The surface this binder covers is made of an exposed loop, the helix that follows it, and a few polar and charged side chains on neighbouring helices. It belongs to a Tsi6 domain-containing protein from Gammaproteobacteria. Everything here is computed, structures included: a model's score for the interface decides each outcome, with no assay behind it.

Our target is: MDYRMLAECSDTAIKKIFQQINDEGSSEVLESIKQQMIFIRDNALEGKNPALALEAGRQFTYGILASREFASPKELELKEYIDKVSRVLDDD

Our starting minibinder, 80 residues long, is: SIAAIFEAYAPDFTPKKEEQEVFADALRKVRETGSADKEVVRAIVEEAFKKYGMPDTEYNRKALKLYVNIARAVPKKEAQ

Modelled complex:
Amino acid sequence: MDYRMLAECSDTAIKKIFQQINDEGSSEVLESIKQQMIFIRDNALEGKNPALALEAGRQFTYGILASREFASPKELELKEYIDKVSRVLDDD
Amino acid sequence: SIAAIFEAYAPDFTPKKEEQEVFADALRKVRETGSADKEVVRAIVEEAFKKYGMPDTEYNRKALKLYVNIARAVPKKEAQ
Repeated sequence: MDYRMLAECSDTAIKKIFQQINDEGSSEVLESIKQQMIFIRDNALEGKNPALALEAGRQFTYGILASREFASPKELELKEYIDKVSRVLDDD
Repeated sequence: SIAAIFEAYAPDFTPKKEEQEVFADALRKVRETGSADKEVVRAIVEEAFKKYGMPDTEYNRKALKLYVNIARAVPKKEAQ
């Protein structure tokens, strides 16, 4: 896993989430995705696989939440940044 | 209950009622098999998606991954 790339892309996604909140307001979905991106970034900065750092059995949900909830052009742009995080994190 | 499982393993995501039925069918079959092997569980979840007519969408591909991971993590429960 490329931990430097993971930290960089998750940090970028966090900045885009802040922009989305500033432009269109916050929501429970945006807060959840933001906290998951922060968790991913912080673990990646320590060279730790974020998927293994979750409590046993817990699953990341940011991708399915974005896929279900995001529809506006700005939201779909944000989703592209989130999807990049998944490509680096998941690589399956 | 299906809702309790999602509360424990994916608390910020609540599947729709129809999706809960799909997961419930898949989970029952996973428990009958007694396997936590990724490929065995994936095949069972995929069969459930086909049975319920779930289209091949980005959302449903993500839902499939999530369902597989949760179904592999839920411990086999013995009747008391």

The binder makes contact through Tyr9, the loop just after it, and its fourth helix. Each round mutates the current lead, initially this starting design, and is compared with it.

We begin with K38M+L66E, which is far inferior by the score. Binder Lys38 only grazes target Asp92, while binder Leu66 rests against target Gln59 and Ile64. The variant has no reliable placement. A charge beside Ile64 could be costly, but we cannot separate the mutations.

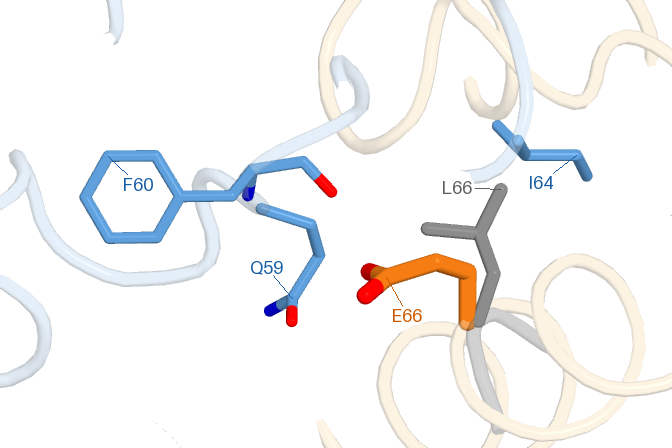
L66E overlaid on the earlier pose near target Gln59, Phe60 and Ile64, with the old side chain gray, the new one orange and the target's residues blue. Each close-up shows one of several predicted models, with close polar atoms joined by dashes; the discussion ignores those that don't recur across predictions.

With A10D+P11L+E58F, the modelled interaction gets much weaker, and the pose becomes uncertain. In the lead, Ala10 brushes target Thr61, Pro11 leans on target Arg58, and Glu58 forms a salt bridge with target Lys79. Phenylalanine cannot make that bridge, which may be part of the cost.

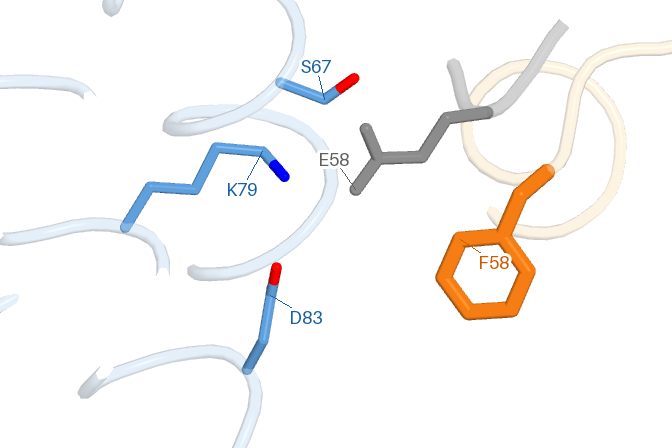
E58F overlaid on the earlier pose, with target Ser67, Lys79 and Asp83.

Next, Y59D+N69Q is inferior by the score. Binder Tyr59 lies against target Ile64, Ser67 and Arg68, with a backbone hydrogen bond to Ser67; aspartate retains only Arg68. Binder Gln69 still touches target Gln59 but lacks the asparagine's hydrogen bond. Binder Glu19 gains a salt bridge to Arg68, apparently too little compensation.

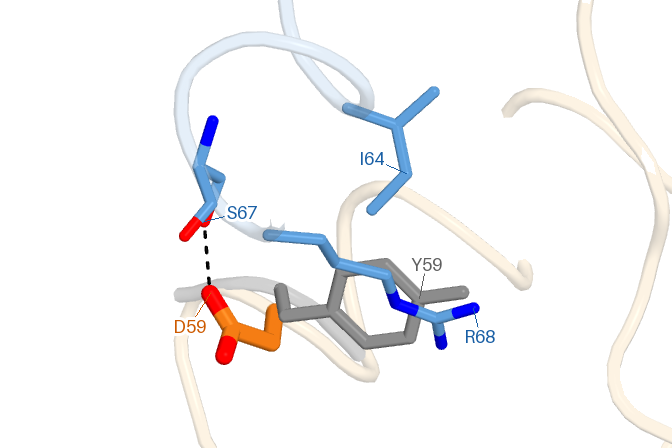
Y59D beside target Ile64, Ser67 and Arg68.

A8G+A10R+T14I makes the modelled interaction much weaker, leaving no dependable pose. The binder's alanines hardly touch the target, and its Thr14 reaches target Arg68 through a backbone hydrogen bond. Those contacts do not explain the drop.

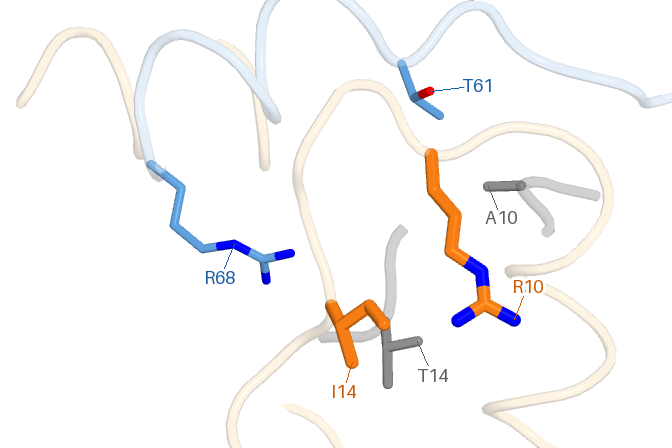
T14I and A10R overlaid on the earlier pose, with target Thr61 and Arg68.

P11N+K62F is far inferior by the score, and the binder cannot be placed with confidence. Besides changing the proline beside target Arg58, it removes Lys62, which lies along target Gly63 and Ile64 and pairs with Asp83. Lysine offers both a greasy stem and a charged tip; phenylalanine supplies only the grease.

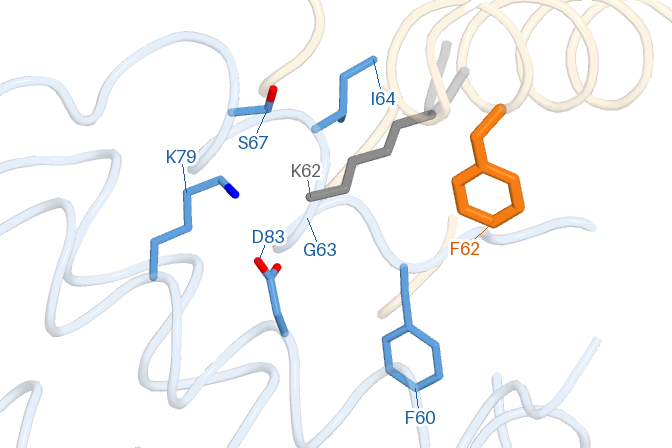
K62F overlaid on the earlier pose, with target Gly63, Ile64, Lys79 and Asp83.

Now E58D, and the modelled interaction gets stronger. The shorter binder side chain keeps the salt bridge to target Lys79, stays near the like-charged Asp83, and adds a hydrogen bond to Ser67. That bond plausibly explains the gain, even though binder Lys62 and Asn69 lose hydrogen bonds. This becomes the current lead.

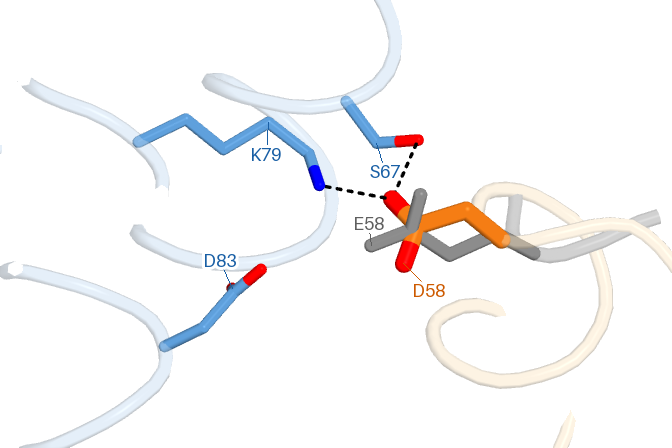
E58D with target Ser67, Lys79 and Asp83.

A8E+P75L is superior by the score, so we carry both forward. Binder position 8 goes from grazing target Arg58 to making a backbone hydrogen bond with it, while position 75 has no consistent contact before or after. Binder Asn69 regains its bond to target Gln59, and binder Ala73 settles against target Gly57. The benefit may therefore be indirect.

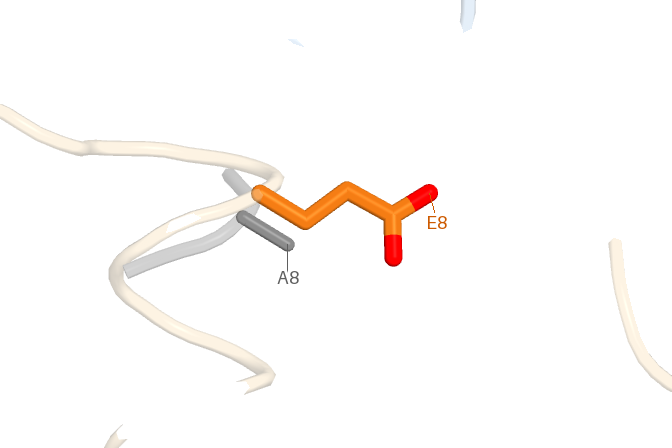
A8E, with no target residue close enough to draw.

With L66Y, the modelled interaction gets much weaker. The binder's new tyrosine keeps leucine's contacts with target Gln59 and Ile64 and also reaches Thr61. Touching more does not mean fitting better, and the ring may suit this space poorly.

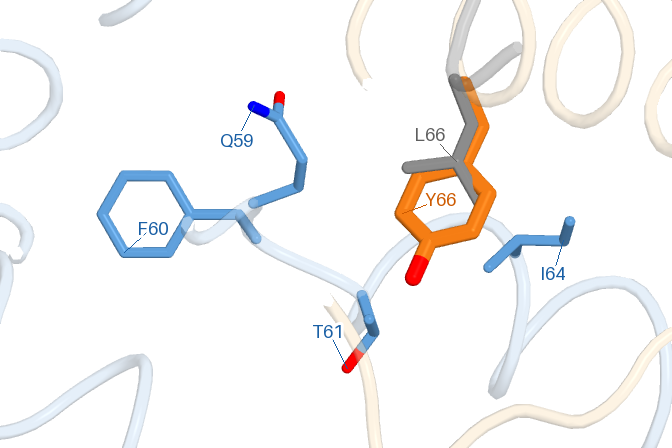
L66Y among target Gln59, Phe60, Thr61 and Ile64.

P11S+F13K+D58S is far inferior by the score, with no trustworthy pose. It removes the proline against target Arg58, the aspartate paired with target Lys79, and the ring covering target Thr61, Ile64 and Arg68. Lysine beside Arg68 could add repulsion, though no mutation is isolated.

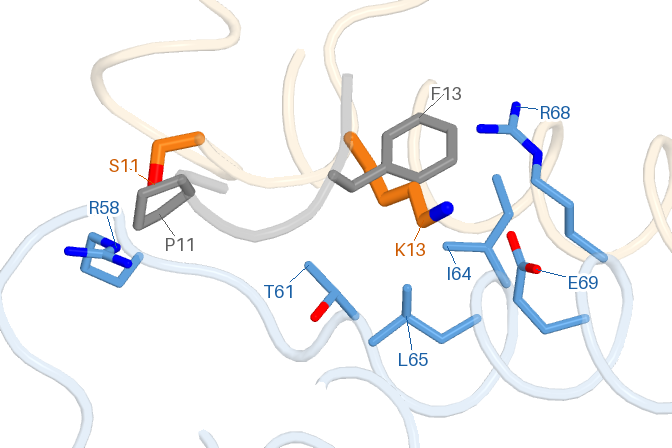
F13K and P11S overlaid on the earlier pose, with target Arg58, Thr61, Ile64 and Arg68.

For Y9S+Y59T, the modelled interaction gets weaker. Binder Ser9 preserves the backbone pairing with target Gln59 and trades packing on Gly57 for a hydrogen bond. Binder Thr59 bonds to target Ser67 but gives up the ring's packing, and binder Leu66 loses target Ile64. The added polar bonds seem not to replace the lost surface.

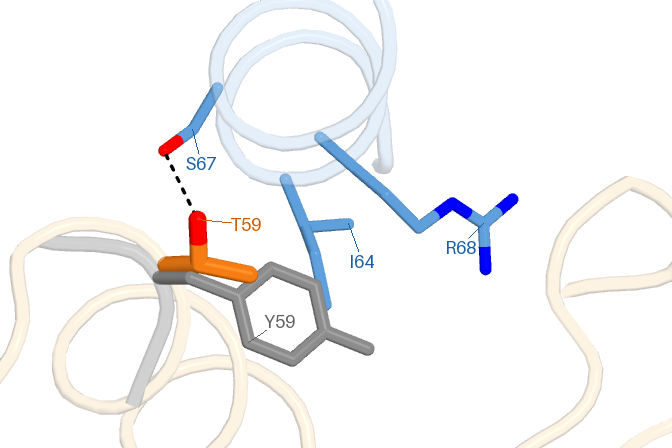
Y59T beside target Ile64, Ser67 and Arg68.

F13I+N69Y+I70Y comes out far inferior by the score, and its placement is uncertain. The binder loses the Phe13 ring over target Ile64, and tyrosines replace Asn69, which bonds to target Gln59, and Ile70, which skims it. Lost packing or crowding could be responsible.

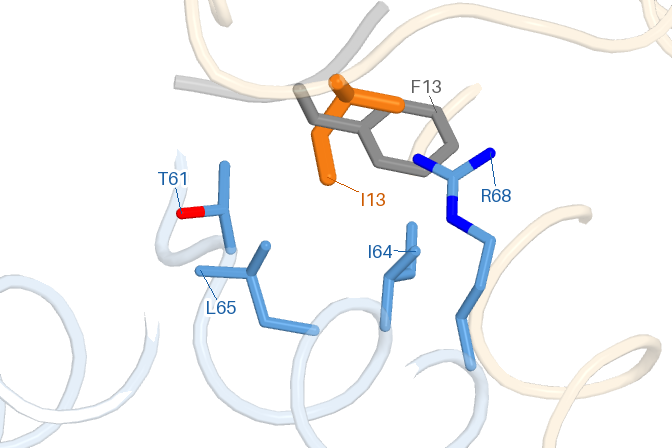
F13I overlaid on the earlier pose, with target Thr61, Ile64, Leu65 and Arg68.

L66H makes the modelled interaction much weaker. The binder's histidine still touches target Gln59 and Ile64, but binder Asn69 loses its hydrogen bond to Gln59. A flat, polar ring seems a poor substitute for leucine's branched hydrocarbon.

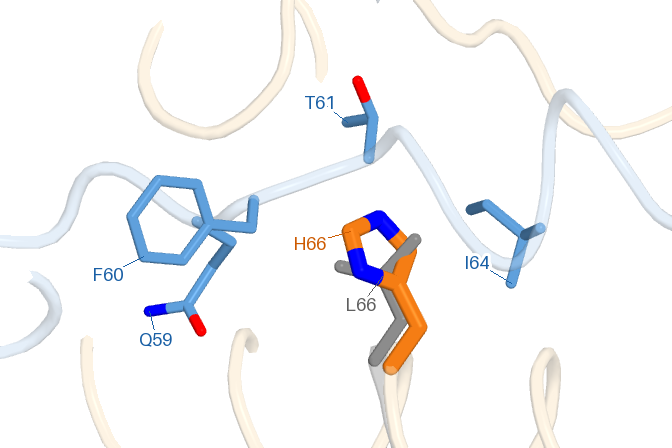
L66H among target Gln59, Phe60, Thr61 and Ile64.

P11E+T14E+A73V is superior by the score and becomes the current lead. Binder Glu11 keeps proline's packing against target Arg58 and adds a salt bridge. Glu14 preserves the backbone bond to target Arg68, Val73 stays on target Gly57, and binder Phe13 regains target Leu65. The charge pair is an appealing explanation, but the credit belongs to the group.

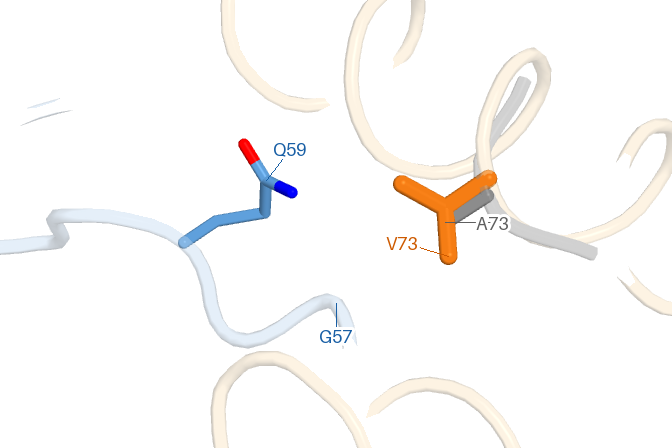
A73V beside target Gly57 and Gln59.

With L66W, the modelled interaction gets much weaker. The binder's tryptophan retains contact with target Gln59 and Ile64 and gains a backbone hydrogen bond to Gln59, but binder Tyr9 loses its own backbone pairing there. The bulk may be disturbing the fit along the target's loop.

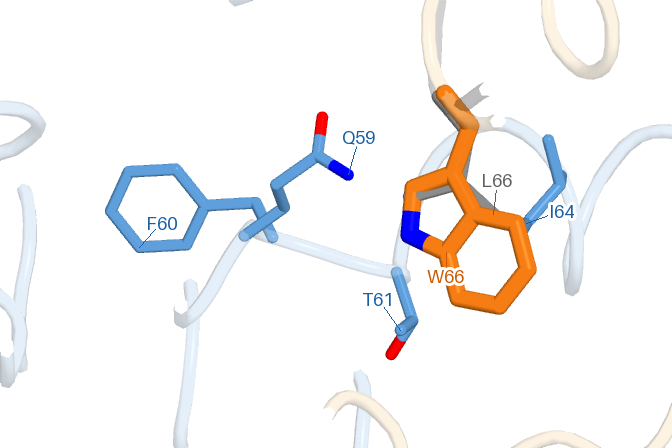
L66W among target Gln59, Phe60, Thr61 and Ile64.

E11D is about level by the score, so the lead keeps glutamate. The binder's shorter aspartate holds the salt bridge to target Arg58 without packing against it, suggesting that the extra reach matters little here.

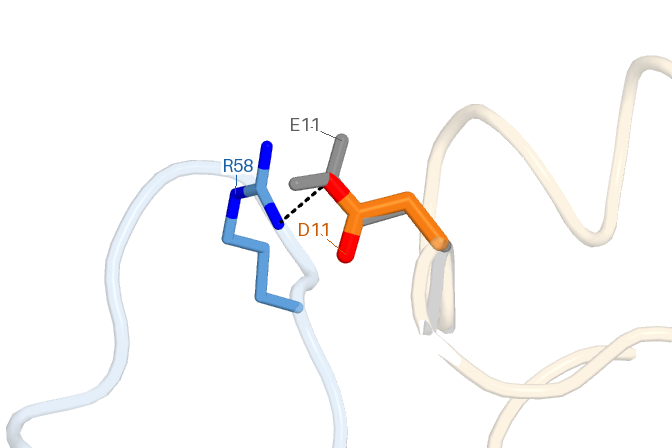
E11D beside target Arg58.

Y59W is far inferior by the score. The binder's tryptophan touches target Ile64, Ser67 and Arg68 just as tyrosine does, and keeps the backbone bond to Ser67. The contacts leave this result unexplained.

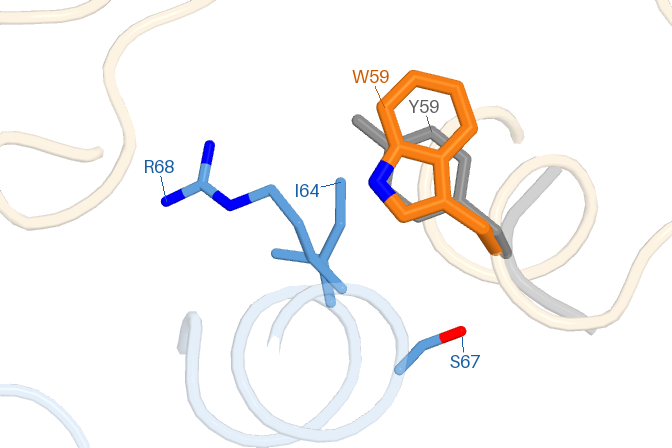
Y59W beside target Ile64, Ser67 and Arg68.

With L66V, the modelled interaction gets weaker, though less sharply than with the rings. The binder's valine only skims target Gln59, Phe60 and Ile64, while binder Ile70 picks up Gln59. It appears to have suitable chemistry but too little reach.

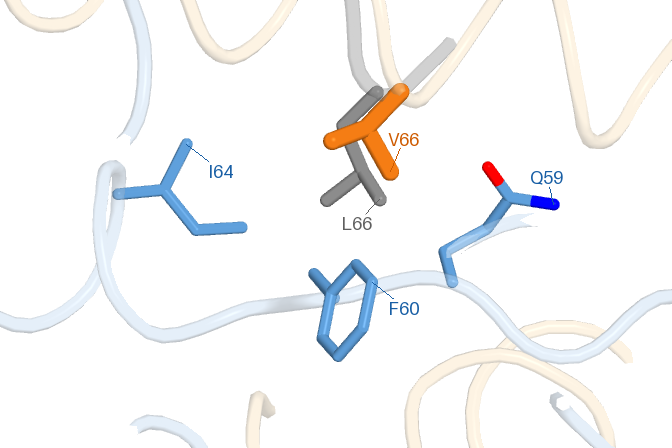
L66V near target Gln59, Phe60 and Ile64.

D58A+Y59F+K65G proves far inferior by the score. Binder Ala58 loses the links to target Ser67 and Lys79. Phe59 keeps the packing but not the backbone bond to Ser67, and Gly65 gives up the salt bridge to target Asp90. Binder Asp12 and Phe13 shed contacts too, so we cannot assign the loss to one mutation.

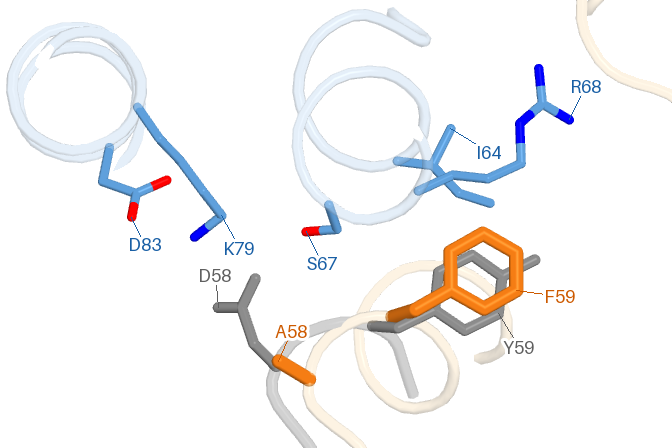
Y59F and D58A with target Ile64, Ser67, Arg68, Lys79 and Asp83.

The best design overall carries A8E+P11E+T14E+E58D+A73V+P75L. It is far superior to the start by the score, and its interface is predicted with confidence.

Its sequence is: SIAAIFEEYAEDFEPKKEEQEVFADALRKVRETGSADKEVVRAIVEEAFKKYGMPDTDYNRKALKLYVNIARVVLKKEAQ

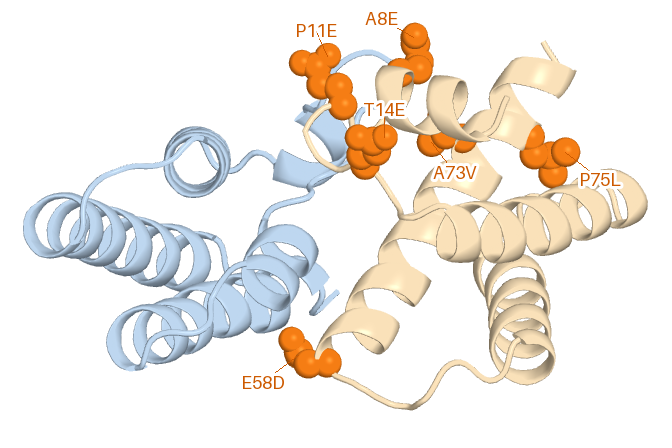
The whole final complex, target pale blue and binder pale orange, with side chains that differ from the start as orange spheres.

So what does this target want? The predictions favor closely fitted packing around its Ile64, supplied by binder Phe13, Tyr59 and Leu66. Leucine at 66 outperforms both the smaller valine and every ring tried, and tyrosine at 59 outperforms tryptophan. The case for Phe13 is less direct, since it changes only alongside other residues.

Around that centre, the predictions favor complementary charges: binder Asp58 reaching target Lys79 and Ser67, and either acid at binder position 11 facing target Arg58. The best design also keeps Lys62 and Lys65 opposite target Asp83 and Asp90, Asp12 bonded to target Ser32, Gln36 and Thr61, and Tyr9's backbone paired with target Gln59, although none of these is tested alone. Avoid adding bulk at the centre, shrinking its side chains, or stripping away the surrounding charge pairs.